Reading a nanobody interface on an AlpA family transcriptional regulator

The surface this nanobody covers is a helical stretch and its neighbouring loops on the target, an AlpA family transcriptional regulator. Every structure and binding effect here is computed, not measured.

Target sequence: MPNSSQDGDTLINKQTVSFKVGFGKTKLAEMVKNNQFPQPIRFSQNCIRWRLSEVNQWIEEQAATRNIQGGNE

Starting nanobody: QVQLQESGGGLVQAGGSLRLSCAASGSTSSIDLMGWYRQAPGKEREFVAAISRGLSANYADSVKGRFTISRDNAKNTVYLQMNSLKPEDTAVYYCAVNTRLRPENLYWGQGTQVTVSS

Numbering is sequential along each chain, with no antibody scheme applied. At the start, the target's Phe19 lies against binder side chains from the framework and all three binding loops (CDRs). The target's Gly22, Phe23 and Gly24 meet binder Phe47, and its Lys25 pairs with binder Glu44. Every mutation is in the binder, and each trial is compared with the baseline, the best design so far.

Problem 1. Does mutating glycine 35 to serine, alanine 96 to tryptophan, asparagine 98 to valine and glutamate 104 to glutamine weaken or strengthen predicted binding?

Solution. It weakens it greatly, and the baseline stays. Binder Ala96 and Asn98 rest on the target's Phe19, which Gly35 grazes, while Glu104 hydrogen-bonds through its backbone to the target's Thr16. The variant has no reliable placement. Tryptophan may crowd Phe19, though no mutation is tested alone.

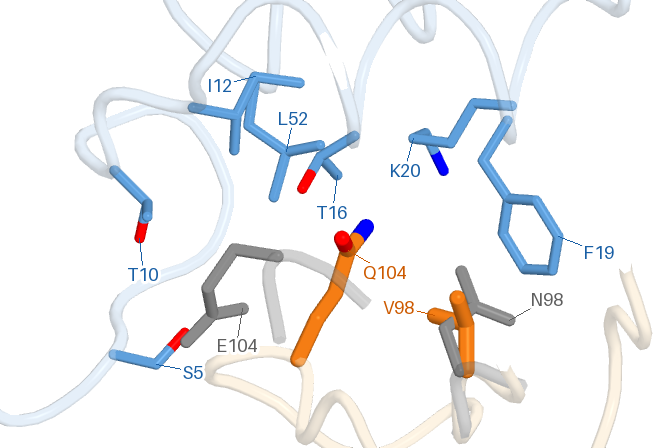
Glutamate 104 to glutamine and asparagine 98 to valine, overlaid on the baseline pose, with old side chains gray, new ones orange and target residues, including Thr16 and Phe19, blue. Here and below, any dashes link polar atoms that lie close in one sampled model; the text follows the consensus of the predictions, so the two can differ.

Problem 2. Would a variant with asparagine 58 to threonine and glutamate 104 to isoleucine be preferred over the baseline?

Solution. No, the baseline is predicted to bind better and is kept. Binder Asn58 touches the target's Gly22, and Glu104 its Thr10 and Ile12. Both replacements branch near the backbone and might fit awkwardly, but the variant's position is too uncertain to tell.

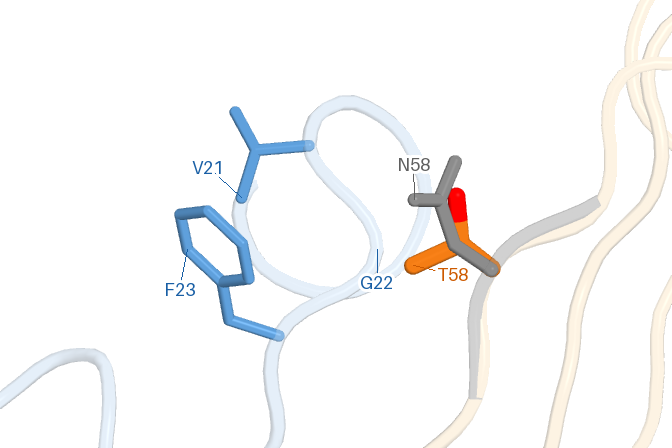
Asparagine 58 to threonine, overlaid on the baseline pose near target Gly22.

Problem 3. Is the nanobody expected to bind better with leucine 33 to arginine and glutamate 104 to alanine?

Solution. No, far worse in the prediction, so the baseline stands. Binder Leu33 lies against the target's Phe19 and Lys20, and Glu104 against its Thr10 and Ile12. No dependable complex emerges to show what replaces those contacts.

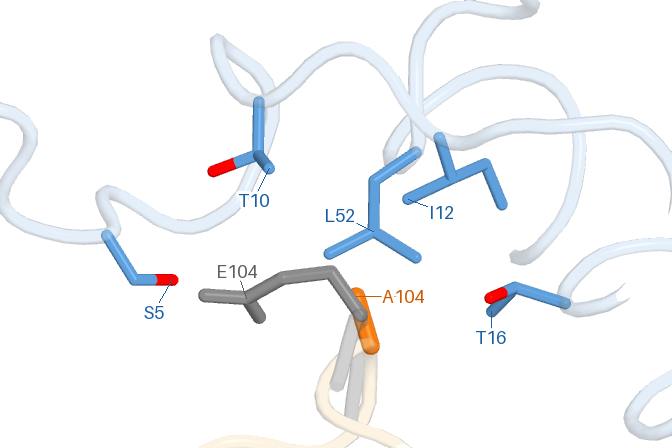
Glutamate 104 to alanine, overlaid on the baseline pose near target Thr10, Ile12 and Thr16.

Problem 4. Is combining leucine 33 to arginine, alanine 50 to valine, asparagine 58 to serine and leucine 101 to serine an improvement or a regression?

Solution. It is a predicted improvement and becomes the baseline. Binder Arg33 keeps leucine's contact with the target's Phe19 and adds a hydrogen bond to its backbone. Val50 offers that ring more nonpolar surface than alanine, Ser58 stays on the target's Gly22, and position 101 remains without a lasting contact.

Binder Glu44 gains a salt bridge to the target's Lys14, while binder Phe47 and Leu106 lose touch with target Phe19 and Gln15, respectively. Arg33 also appears in trial 3, so its value probably depends on its companions.

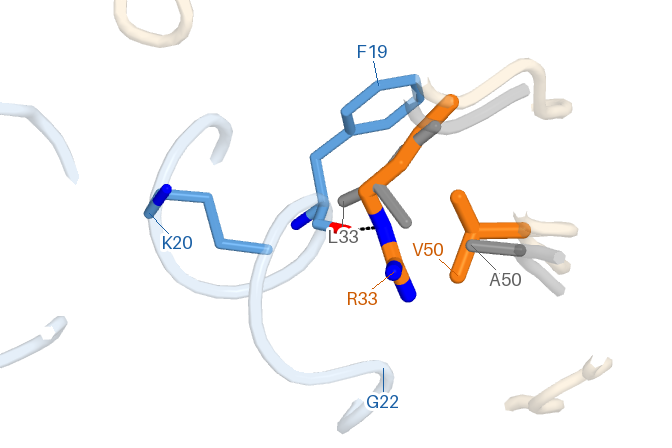
Leucine 33 to arginine and alanine 50 to valine, with target Phe19, Lys20 and Gly22.

Problem 5. Indicate whether mutating glycine 35 to tryptophan, valine 50 to isoleucine, alanine 96 to leucine and asparagine 98 to lysine raises, lowers or preserves predicted binding.

Solution. It lowers it sharply, leaving the baseline unchanged. All four positions border the target's Phe19, and all four grow. The variant cannot be placed with confidence, plausibly because the space for that ring is overfilled.

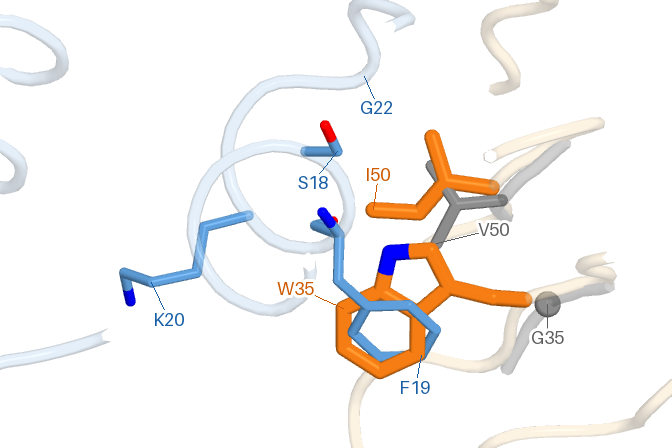
Valine 50 to isoleucine and glycine 35 to tryptophan, overlaid on the baseline pose near target Phe19.

Problem 6. Determine whether predicted binding rises after serine 56 to isoleucine and asparagine 98 to aspartate.

Solution. Yes, it rises, and both mutations are kept. Binder Asp98 retains asparagine's size and contact with the target's Phe19, and its negative charge adds a salt bridge to the target's Lys20. That is the likelier cause, since neither residue at position 56 steadily touches the target.

Binder Pro103 now meets the target's Leu52 and forms a backbone hydrogen bond with its Lys20. Binder Arg33 loses its hydrogen bond to Phe19 and sits near Lys20, a like charge that Asp98 may offset.

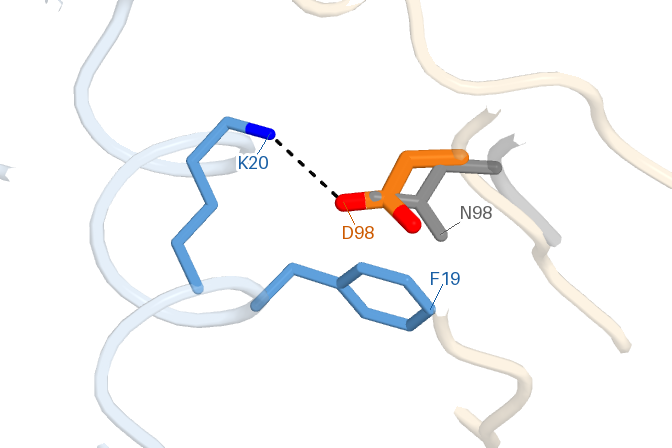
Asparagine 98 to aspartate, with target Phe19 and Lys20.

Problem 7. Does mutating arginine 102 to asparagine and glutamate 104 to alanine weaken or strengthen predicted binding?

Solution. It strengthens it, giving a new baseline. Binder Glu104 by now only brushes the target's Thr10, Ile12 and Thr16, whereas Ala104 settles against Thr10. Position 102 has no stable contact either way, and binder Trp108 gains one with the target's Gln15. A small side chain may let CDR3 seat better, although trial 3 shows that Ala104 does not suffice in every setting.

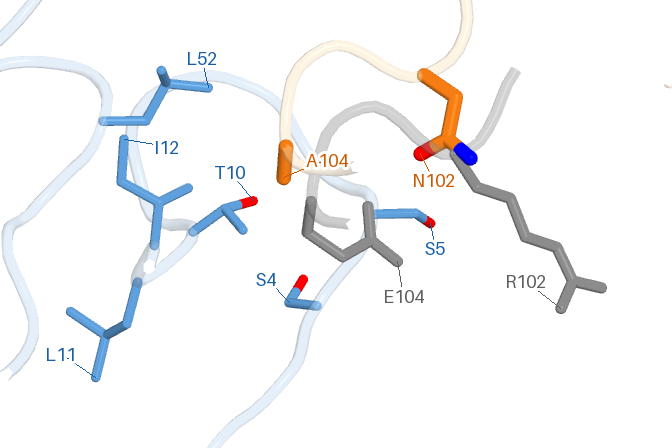
Glutamate 104 to alanine and arginine 102 to asparagine, with target Thr10, Ile12 and Leu52.

Problem 8. Would a variant with arginine 33 to leucine, valine 50 to alanine, serine 58 to asparagine and alanine 104 to aspartate be preferred over the baseline?

Solution. No, the baseline is predicted to bind far better and stays. Three reversions remove binder Arg33, now hydrogen-bonded to the backbone of the target's Lys20, Val50 on its Phe19 and Ser58 on its Gly22. Aspartate puts a charge at the position facing the target's Thr10. Without a trustworthy pose, these effects cannot be separated.

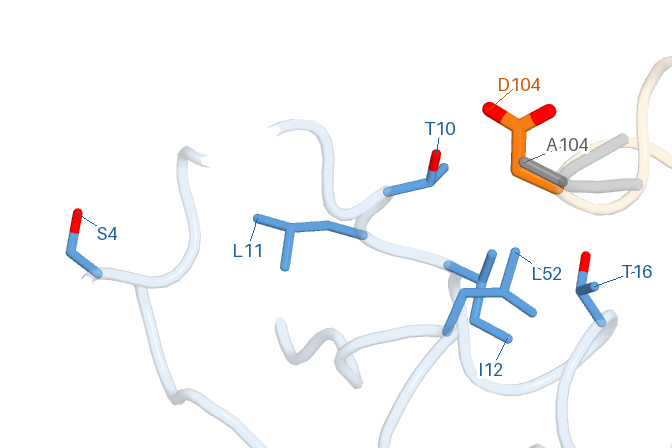
Alanine 104 to aspartate, with target Thr10, Ile12 and Thr16.

Problem 9. Is the nanobody expected to bind better with arginine 53 to lysine and leucine 55 to glycine?

Solution. No, predicted binding is about the same, and the baseline is retained. Neither CDR2 position holds a persistent target contact before or after, which probably explains the tolerance.

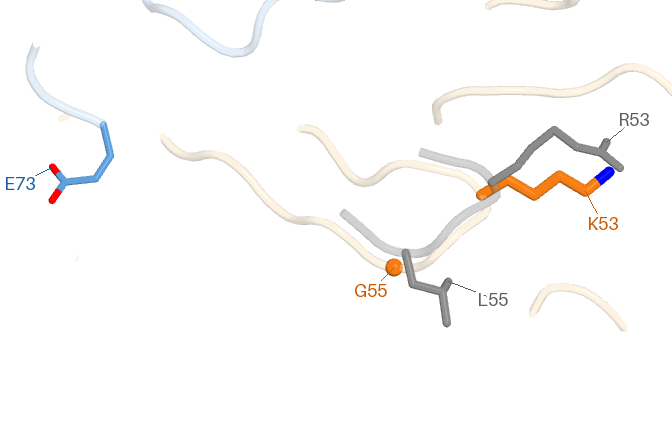
Leucine 55 to glycine and arginine 53 to lysine, with target Glu73.

Problem 10. Is combining glycine 35 to alanine, serine 58 to aspartate, tyrosine 59 to tryptophan and aspartate 98 to glutamine an improvement or a regression?

Solution. It is a large predicted regression and is dropped. Neutral glutamine cannot keep binder Asp98's salt bridge to the target's Lys20. The other mutations add bulk beside the target's Phe19, and charge and bulk beside its Gly22. Any could contribute, and the variant's placement is unresolved.

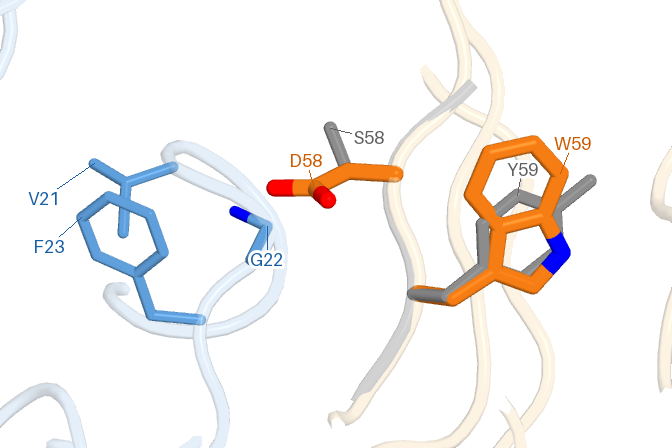
Serine 58 to aspartate and tyrosine 59 to tryptophan, overlaid on the baseline pose near target Gly22 and Phe23.

Problem 11. Indicate whether mutating serine 58 to aspartate and aspartate 98 to glutamate raises, lowers or preserves predicted binding.

Solution. It lowers it greatly, so the baseline holds. Binder Asp58 still touches the target's Gly22, and Glu98 keeps both the Phe19 contact and the Lys20 salt bridge, so the contacts do not explain the loss. A charge against glycine may be costly, or the longer glutamate may be strained.

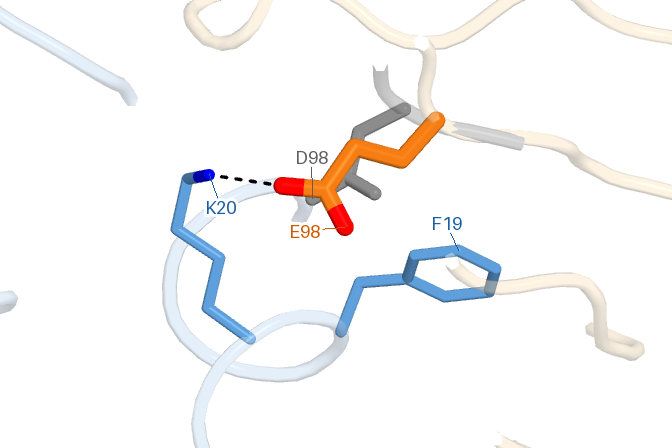
Aspartate 98 to glutamate, with target Phe19 and Lys20.

Problem 12. Determine whether predicted binding rises after alanine 96 to serine and leucine 106 to isoleucine.

Solution. No, it falls steeply, and neither mutation is kept. Binder Ala96 and Leu106 both flank the target's Phe19, with Leu106 also on its Thr16. No credible pose results, which suggests that even an added hydroxyl or a shifted branch can upset this nonpolar fit.

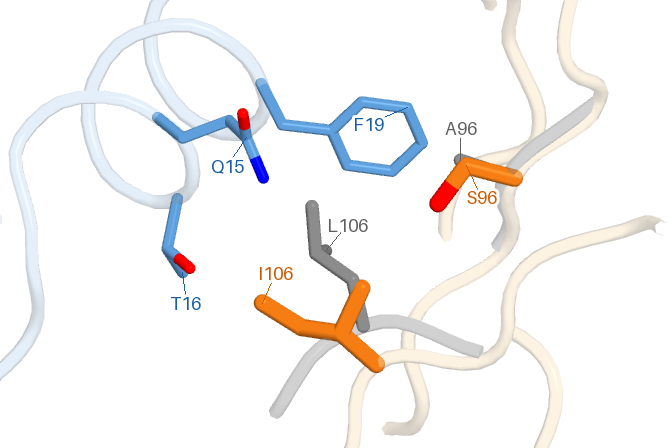
Leucine 106 to isoleucine and alanine 96 to serine, overlaid on the baseline pose near target Thr16 and Phe19.

Problem 13. Does mutating proline 103 to glutamine and alanine 104 to phenylalanine weaken or strengthen predicted binding?

Solution. It weakens it markedly, and the baseline remains. Binder Gln103 keeps the backbone hydrogen bond to the target's Lys20 but loses proline's contact with its Leu52. Phe104, for all its size, still rests only on the target's Thr10. Binder Arg33 loses its hydrogen bond to Lys20, while Glu44 picks up a salt bridge to the target's Lys14. Proline's rigidity may help shape this loop.

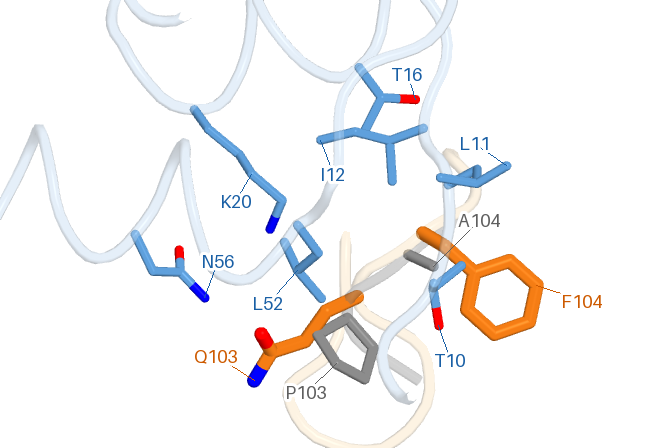
Alanine 104 to phenylalanine and proline 103 to glutamine, with target Thr10, Lys20 and Leu52.

Problem 14. Would a variant with arginine 33 to glutamine, valine 50 to glutamate, tyrosine 59 to serine and leucine 106 to glutamine be preferred over the baseline?

Solution. No, the baseline has a large predicted advantage and is kept. Binder Arg33, Val50 and Leu106 all lie against the target's Phe19, while Tyr59 only skims its Gly22. The variant finds no convincing orientation, perhaps because polar groups replace the hydrocarbon around the ring.

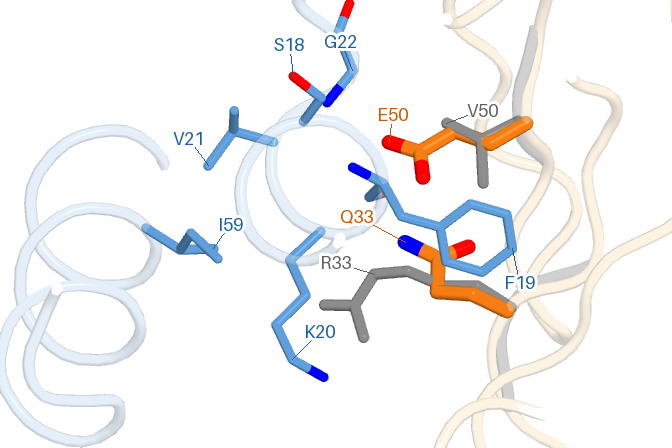
Arginine 33 to glutamine and valine 50 to glutamate, overlaid on the baseline pose near target Phe19 and Lys20.

Problem 15. Is the nanobody expected to bind better with valine 50 to asparagine, isoleucine 56 to leucine, proline 103 to lysine and leucine 106 to threonine?

Solution. No, it is predicted to bind much worse and is set aside. Binder Val50 and Leu106, both on the target's Phe19, turn polar, and Pro103 gives way to a positive charge near the target's Lys20. Ile56 has no regular contact to lose. The new pose is uncertain, so poorer packing and repulsion are only possibilities.

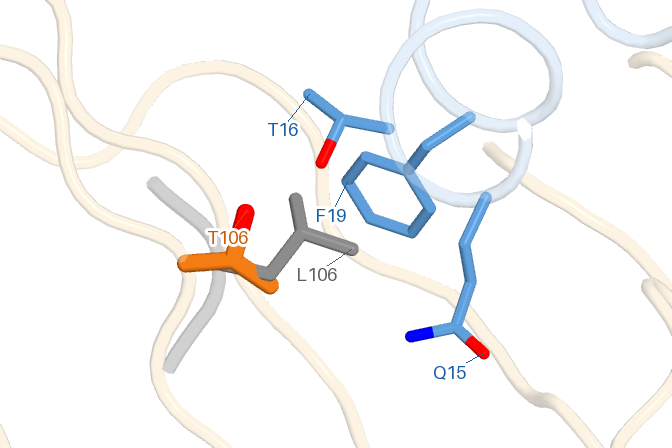
Leucine 106 to threonine, overlaid on the baseline pose near target Thr16 and Phe19.

Problem 16. Is combining alanine 96 to proline and leucine 106 to isoleucine an improvement or a regression?

Solution. It is a severe predicted regression, and the baseline stays. Both new residues still touch the target's Phe19, and Ile106 its Thr16, though binder Phe47 loses the target's Ser18. So small a contact change hardly explains the drop. Proline may distort the base of CDR3, but Ile106, shared with trial 12, is also suspect.

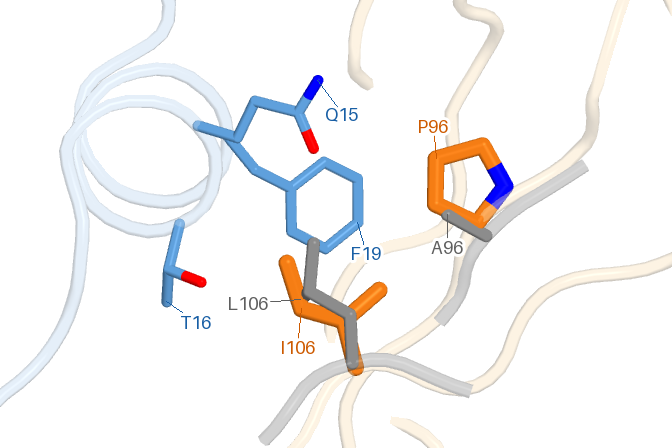
Leucine 106 to isoleucine and alanine 96 to proline, with target Gln15, Thr16 and Phe19.

The best design overall comes from trial 7 and carries the mutations of trials 4, 6 and 7. It is predicted to bind far better than the start, with moderate confidence in its interface.

Final nanobody: QVQLQESGGGLVQAGGSLRLSCAASGSTSSIDRMGWYRQAPGKEREFVAVISRGLIASYADSVKGRFTISRDNAKNTVYLQMNSLKPEDTAVYYCAVDTRSNPANLYWGQGTQVTVSS

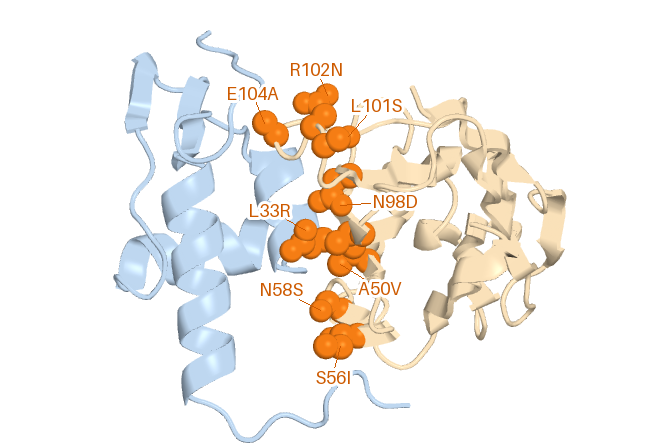
The whole final complex, with the target pale blue, the binder pale orange and side chains that differ from the start as orange spheres.

The predictions favor a snug, mostly nonpolar cradle for the target's Phe19, built from binder Tyr37, Val50, Ala96 and Leu106 beside a small Gly35. At the target's Lys20, they favor a short acid at binder position 98, with hydrogen bonds from Arg33 and the backbone of Pro103, which also touches the target's Leu52. Small, neutral binder residues, Ser58 and Ala104, appear to suit the target's Gly22 and Thr10.

The framework matters too. Binder Tyr37 hydrogen-bonds to the backbone of the target's Gln15 and Phe19, Phe47 covers its Gly22 loop, Glu44 pairs with its Lys25, and Trp108 rests on its Gln15.

Since every trial combines mutations, individual preferences remain inferences. The predictions argue against crowding Phe19, making its nonpolar partners polar, placing an acid at binder position 58, or replacing binder Pro103 or Leu106.